Side-chain variation in a minibinder against a Tat pathway signal protein

An arginine in a loop of the target, a Tat pathway signal protein from Pseudomonadota, marked the binding site by hydrogen bonding to the backbone of the binder's tail. The starting design was an 85-residue minibinder with two helices preceding that tail. All structures and binding outcomes described here were estimated by computation, and none was measured.

Target sequence: MKRRDLIIGGGAIAALGLTAHALTRGPSYETEAAALRAPRSPQAMGEFEFLVHHATLAANSHNTQPWLFSGGADQVTIRPDLARATPVVDPDHHHVFASLGCAAENLGLAASVAGRSSAIESLDGNNGLRVSLGGAGATPDPLFDAITERQCTRSVYDGRPVPAADLAAIEAAAAVDGCSVMLVTDTPRMEQILELIVTANTAQVEDPAFVAELKRWIRFNAGEALRQRDGLYSACSGNPSLPGFIARPAFGLVFTAEAENAKCADQVRSSAGFAVFVSERDDPEHWVRAGRSYQRFALASTARGIRHAFLNQPVEVARMRPELAALLGTGGRRPDLLVRFGYARPMPRSLRRPLGDVIVTA

Starting binder sequence: GDWDWYSEEEREEQEIRQLQQIRKYLRRLAMRLREKIARMRDAGDNSGELKFLEALLEIVYVMLANIDVPDDENGDRWEGSRRWE

Backbone model:
Amino acid sequence: MKRRDLIIGGGAIAALGLTAHALTRGPSYETEAAALRAPRSPQAMGEFEFLVHHATLAANSHNTQPWLFSGGADQVTIRPDLARATPVVDPDHHHVFASLGCAAENLGLAASVAGRSSAIESLDGNNGLRVSLGGAGATPDPLFDAITERQCTRSVYDGRPVPAADLAAIEAAAAVDGCSVMLVTDTPRMEQILELIVTANTAQVEDPAFVAELKRWIRFNAGEALRQRDGLYSACSGNPSLPGFIARPAFGLVFTAEAENAKCADQVRSSAGFAVFVSERDDPEHWVRAGRSYQRFALASTARGIRHAFLNQPVEVARMRPELAALLGTGGRRPDLLVRFGYARPMPRSLRRPLGDVIVTA
Amino acid sequence: GDWDWYSEEEREEQEIRQLQQIRKYLRRLAMRLREKIARMRDAGDNSGELKFLEALLEIVYVMLANIDVPDDENGDRWEGSRRWE
């Protein structure tokens, strides 16, 4: 038997095993994702753990979960975990601080259900956030119920418009001091935004450093996702779950500007609109406020059956930010986050790290 | 019971969609592999990398041959951005 024949024979057996692997993926994954979203109470779990648990369900860049929690009965500190930063896509830590804002907003909503008022303040020296917990008798905020249902739904949507009353409600829910939300639902401006997305996406996909960093944070199969409990699991974006020895070499061959831009176009053209979050000042405190505003928008949308997903390429490529700002008339303010919204079936939901990995002694 | 029946139907529909996405991905991968292998052969490459890519292409073809599901009406819809969650 020639070596080529042996390789072919071994390849056929491996391919049958890989087909079976692809067909049987995910039952442990779906069980774990659901367990993360199971009902909790502060009495059963402990108040501090209840607050942190819901904080960790927040949106965050590449699902890096760049946060560390500490505190006690009357306050929770959220610090950036810069070991989990993504310096190529996020050289100024903008997304790290926006992610902390998302977590703090969820934490405050959980506090309301635990009967506590809350206030979010930045720590000195851009060292994170303090969430101070107040007295009993706070009224539960109904946005809390959406925390376990929220997801970035990265599929193509169905093109239906969102009713004006729902747009007004979502916009009102997103209100946070120091950040504006701008909704864009007209086709001409959405097409102009798509042009900026495509230009920015091409620059990113053609940058080898960007591709290498992104690839580090992809979980190519359920086994990787279950072991790591972080990053971007392929199935959550509608990509196949495949063994690493196939998926990793394949990534560089299939992840191209042409293919990714075509996906962006389909996503945008099937969406009801964009939401753009614009901070009043370009500093970590206001990046946190942008994250809080997005998180409220996302939860209010989720409560109304409206899906969303990020298309942050033009806010990540620094030269594109002023072009997006000019298109939208932001008066030179930095657009922080770009989100599409619309209607779609739910996608698989991402995992989170165990609480013991994110809770630290102050 | 009714609970089990409903769950199985939903799982079957999800499995078909997943297999459609796998088939589509593998077709693109096969195309890209053929293109890269052809360029390497034209350049006179006889490296271990070329041999690995040729073996990978054969695995991809066998996998494609074992996927038998209806065509996906929506084309590229299931591949999304990998930015945030």

In the starting model, the binder's first helix lay across target P240, L242, L253 and V254, and its second met target A15, L16 and I246. The tail ran past the arginine, target R154, and placed binder W84 among target H95, F310 and L337. Each trial was compared with the parent sequence, meaning the best design at that point.

(1) W78N and R82W in the binder's tail were together predicted to strengthen binding to the target. R82 had sat near the like charge of target K263, whereas W82 occupied a largely hydrophobic pocket lined by target L214, I218, L232, F251 and F255. N78 gave up the backbone hydrogen bond to target G238 and only grazed target M347. Filling the pocket plausibly outweighed those losses, although the trial did not separate the mutations. Both were carried forward.

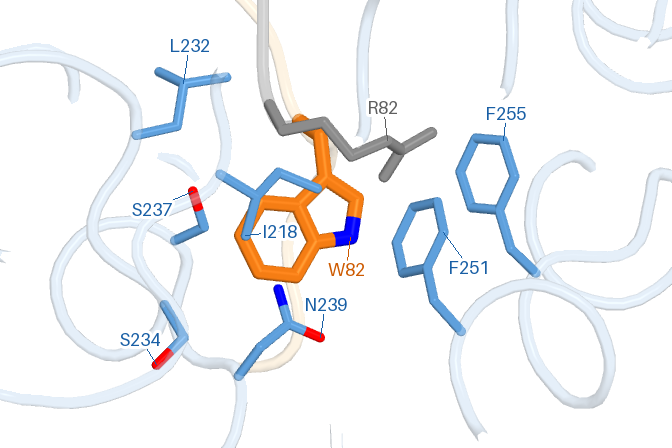
R82W beside target I218, L232, F251 and F255, with the old side chain in gray, the new one in orange and target residues in blue. These views use one predicted model apiece and draw its polar contacts as dashes; a bond that most other predictions lack is treated as absent in the text.

(2) The modelled interaction between the target and the Y25V variant suffered greatly. From the first helix, Y25 had spanned target P240, L242 and V254, but valine reached only P240. Binder F52 also lost contact with target P249. A short, branched side chain seemed unable to cover this broad nonpolar surface, and tyrosine was retained.

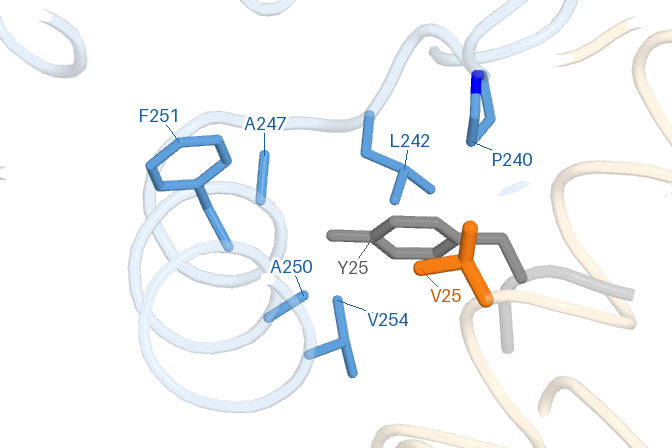
Y25V with target P240, L242, A250 and V254.

(3) Relative to the parent sequence, L26R in the first helix was predicted to bind far worse. Leucine had made only marginal contact with target L242, and the arginine variant could not be placed reliably, so the contacts did not explain the result. A charge may have been poorly tolerated beside a nonpolar surface, or it may have disturbed the binder's own fold. The mutation was discarded.

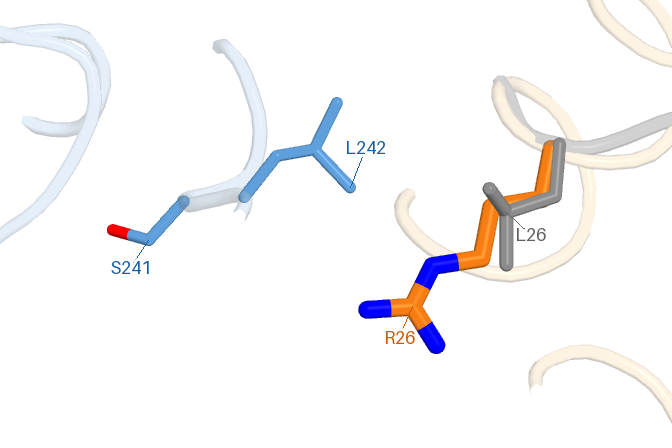
L26R near target S241 and L242.

(4) For W82Y in the tail, predicted binding moved in neither direction. Tyrosine kept most of the pocket contacts, including target L214, I218, L232 and F251, losing F255 but hydrogen bonding to S234. Elsewhere, binder Q21 gained a hydrogen bond to the backbone of target G238, while binder S81 lost one to target S237. The pocket appeared to accept either aromatic ring, and W82 remained.

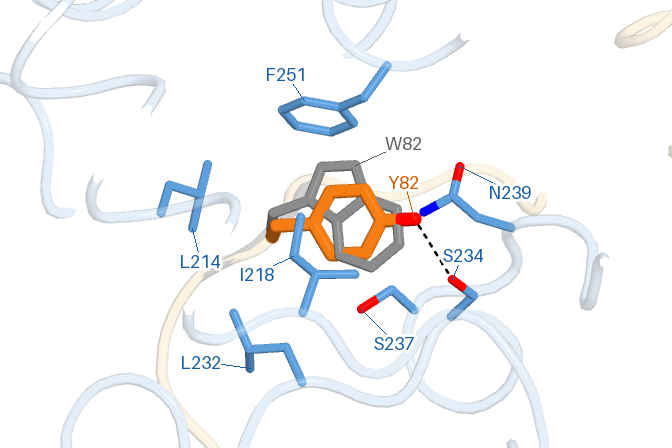
W82Y among target L214, I218, L232, S234 and F251.

(5) E79S in the binder's tail left computed binding essentially as it was. Glutamate had formed a salt bridge with target K263, which serine merely brushed. Meanwhile, binder R28 was no longer close to that lysine and hydrogen bonded to target T256. Either the salt bridge contributed little or this rearrangement offset its loss. The parent sequence kept E79.

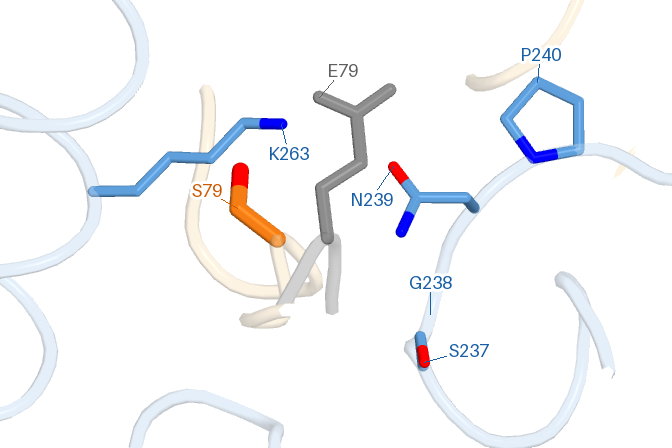
E79S with target S237, G238, N239 and K263.

(6) The predicted interaction between the target and the R28F variant benefited. In the first helix, arginine had held a positive charge near target K263, whereas phenylalanine rested against target V254 and A259. The gain probably came from exchanging repulsion for nonpolar contact, next to the surface already covered by binder Y25. F28 entered the parent sequence.

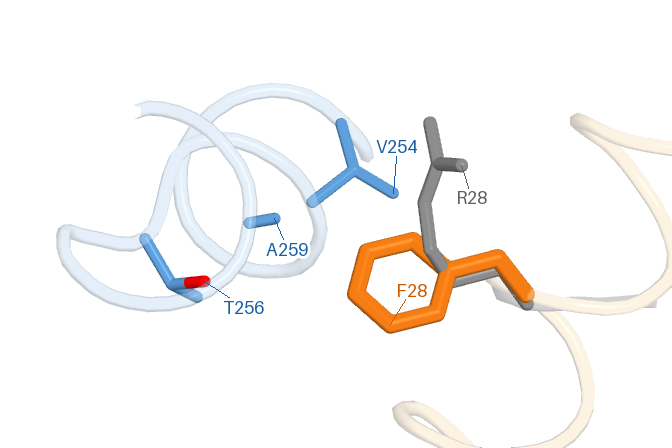
R28F beside target V254, T256 and A259.

(7) Relative to the parent sequence, the variant carrying F28E and W82Y was expected to bind worse. E28 lost target A259 and scarcely reached V254, while Y82 stayed in the pocket and hydrogen bonded to target S234 and N239. Because W82Y alone had been neutral in trial 4, the likelier cause was the replacement of a ring by a carboxylate beside a nonpolar patch. Neither mutation was kept.

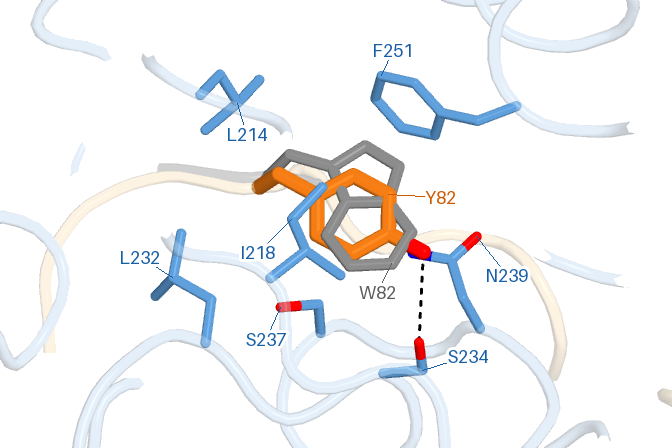
W82Y with target L214, I218, S234, N239 and F251.

(8) With G1L and E85R, at the binder's two ends, predicted binding showed no clear change. G1 had no steady target contact, and leucine only skimmed target P346. E85 had formed a salt bridge with target R154 and hydrogen bonds with target N60, R150 and S350. In a shifted pose, R85 instead lay against target L232 and F255 and hydrogen bonded to S237. The new contacts may have compensated for the old, though the shift made this uncertain. The parent sequence was unchanged.

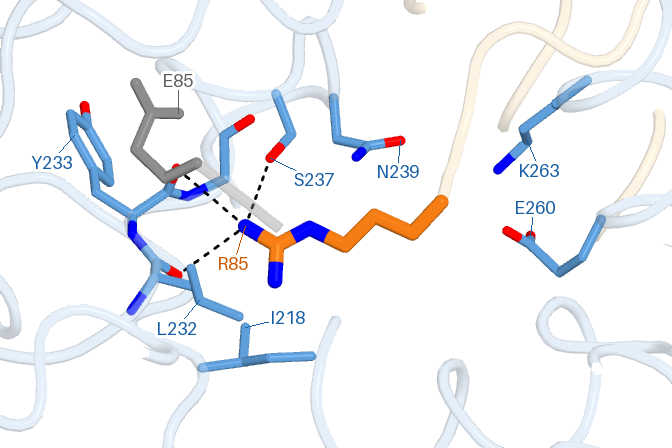
E85R, with the old binder laid onto the new pose, near target L232, Y233, S234 and S237.

(9) N78W in the binder's tail was predicted to strengthen binding. Asparagine had lain at the fringe of target S155 and G238, whereas tryptophan contacted target V254 and K263 and hydrogen bonded to N239. Binder R77 also gained a salt bridge with target D266. The indole presumably suited this site by offering both a broad face and a hydrogen bond donor. The mutation restored the starting residue, now with different partners, and suggested that R82W had supplied the gain in trial 1. W78 was carried forward.

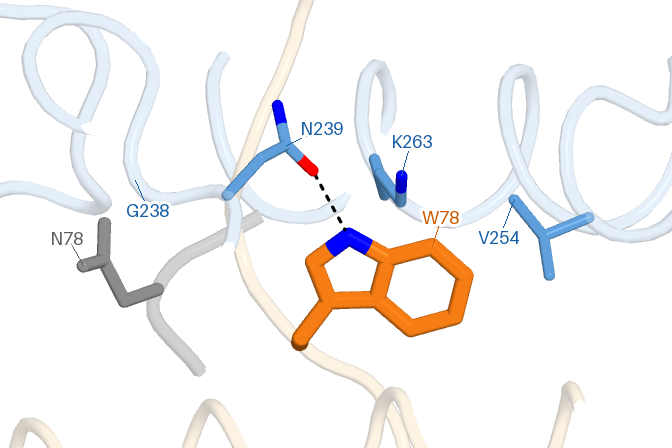
N78W, with the old binder laid onto the new pose, beside target G238, N239, V254 and K263.

(10) The computed interaction between the target and the variant carrying R17W and I22M improved. Both positions lay in the first helix. R17 had been close to the like charge of target R345, while W17 settled against target S155, G238 and M347. M22 kept isoleucine's contacts with target A22 and P240 but exchanged target L23 for L242. Relief of repulsion and better nonpolar fit could each have contributed, and both mutations were adopted.

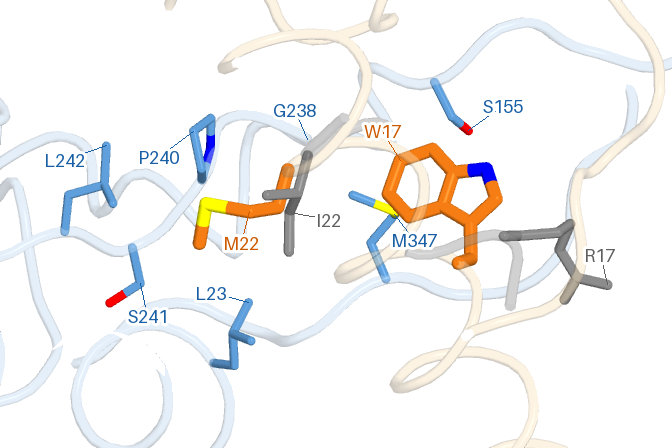
R17W and I22M with target L23, S155, G238, P240, L242 and M347.

(11) Relative to the parent sequence, S81N in the tail was predicted to bind about the same. Asparagine preserved the backbone pairing with target S237 and the hydrogen bond to target Q267. It gave up a further hydrogen bond to S237 but added contact with target R154. Either small polar residue seemed adequate, and S81 stayed.

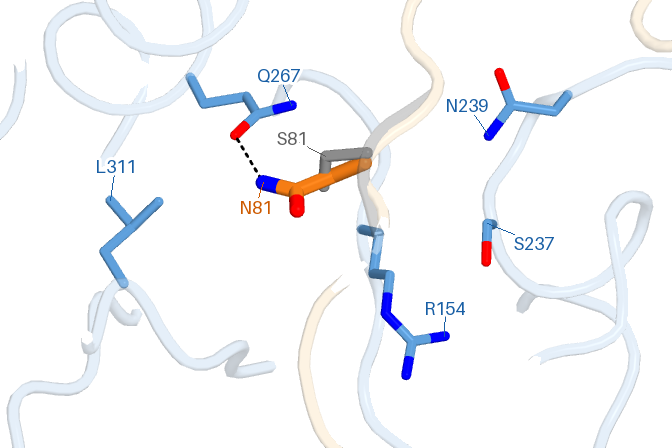
S81N near target R154, S237, N239 and Q267.

(12) For M22I in the first helix combined with E79N in the tail, the direction of predicted binding was downward. I22 retained target A22 and P240 but did not reach L242. N79 reproduced the contacts that glutamate now made with target S155, V156 and Q267, although binder S81 lost its hydrogen bond to Q267. The earlier tolerance of E79S pointed to the loss of methionine as the cause, without excluding an effect of N79. Both mutations were set aside.

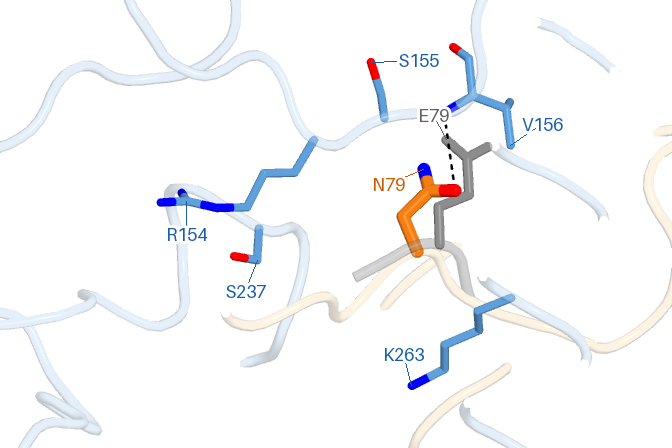
E79N with target R154, S155, V156 and K263.

(13) G80L in the binder's tail weakened modelled binding to the target. Glycine's backbone had hydrogen bonded to target K263, whereas leucine pressed against target N239 and K263. Its neighbours also lost interactions: binder E79 its backbone hydrogen bond to target Q267, S81 its backbone pairing with target S237, and W82 its contact with that same serine. The added bulk probably distorted a closely fitted stretch of backbone, and glycine was kept.

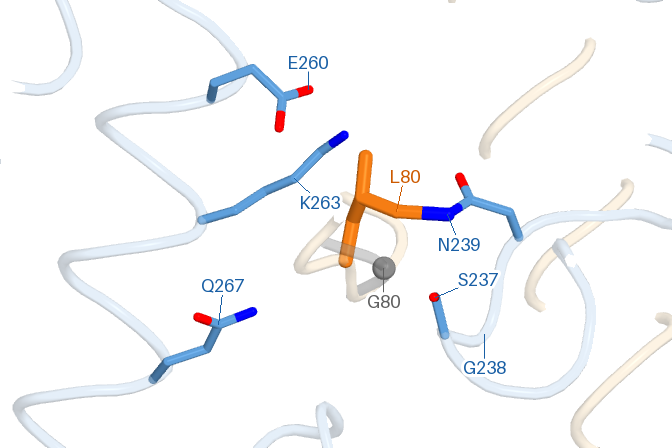
G80L among target S237, N239, K263 and Q267.

The best design overall was that of trial 10, which differed from the start by R17W, I22M, R28F and R82W. It was predicted to bind far better than the starting design, and its interface was modelled with confidence.

Final binder sequence: GDWDWYSEEEREEQEIWQLQQMRKYLRFLAMRLREKIARMRDAGDNSGELKFLEALLEIVYVMLANIDVPDDENGDRWEGSWRWE

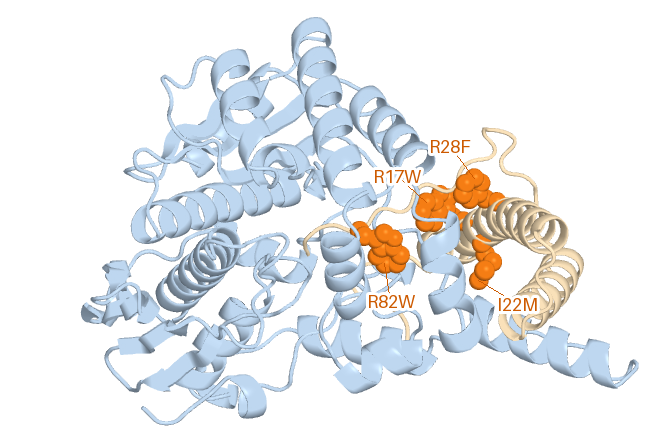
The whole final complex, with the target in pale blue, the binder in pale orange and the side chains that differ from the start as orange spheres.

Taken together, the predictions favored large aromatic or nonpolar side chains along the binder's first helix. Y25 covered target P240, L242 and V254, and F28 extended that cover to target A259. W17 and M22 were favored as a pair, beside target M347 and L242 respectively. In the tail, the models preferred tryptophan at 78, glycine at 80, and tryptophan or tyrosine at 82 for the pocket around target L214, I218 and F251. Binder R83 and W84 made extensive contacts but were never varied, while positions 79, 81 and 85 each tolerated a polar alternative. The predictions argued against shortening Y25 to valine, placing arginine at 26, putting either charge at 28 or adding bulk at 80. Less directly, they also disfavored arginine at 17 and 82, where it approached the positive charges of target R345 and K263.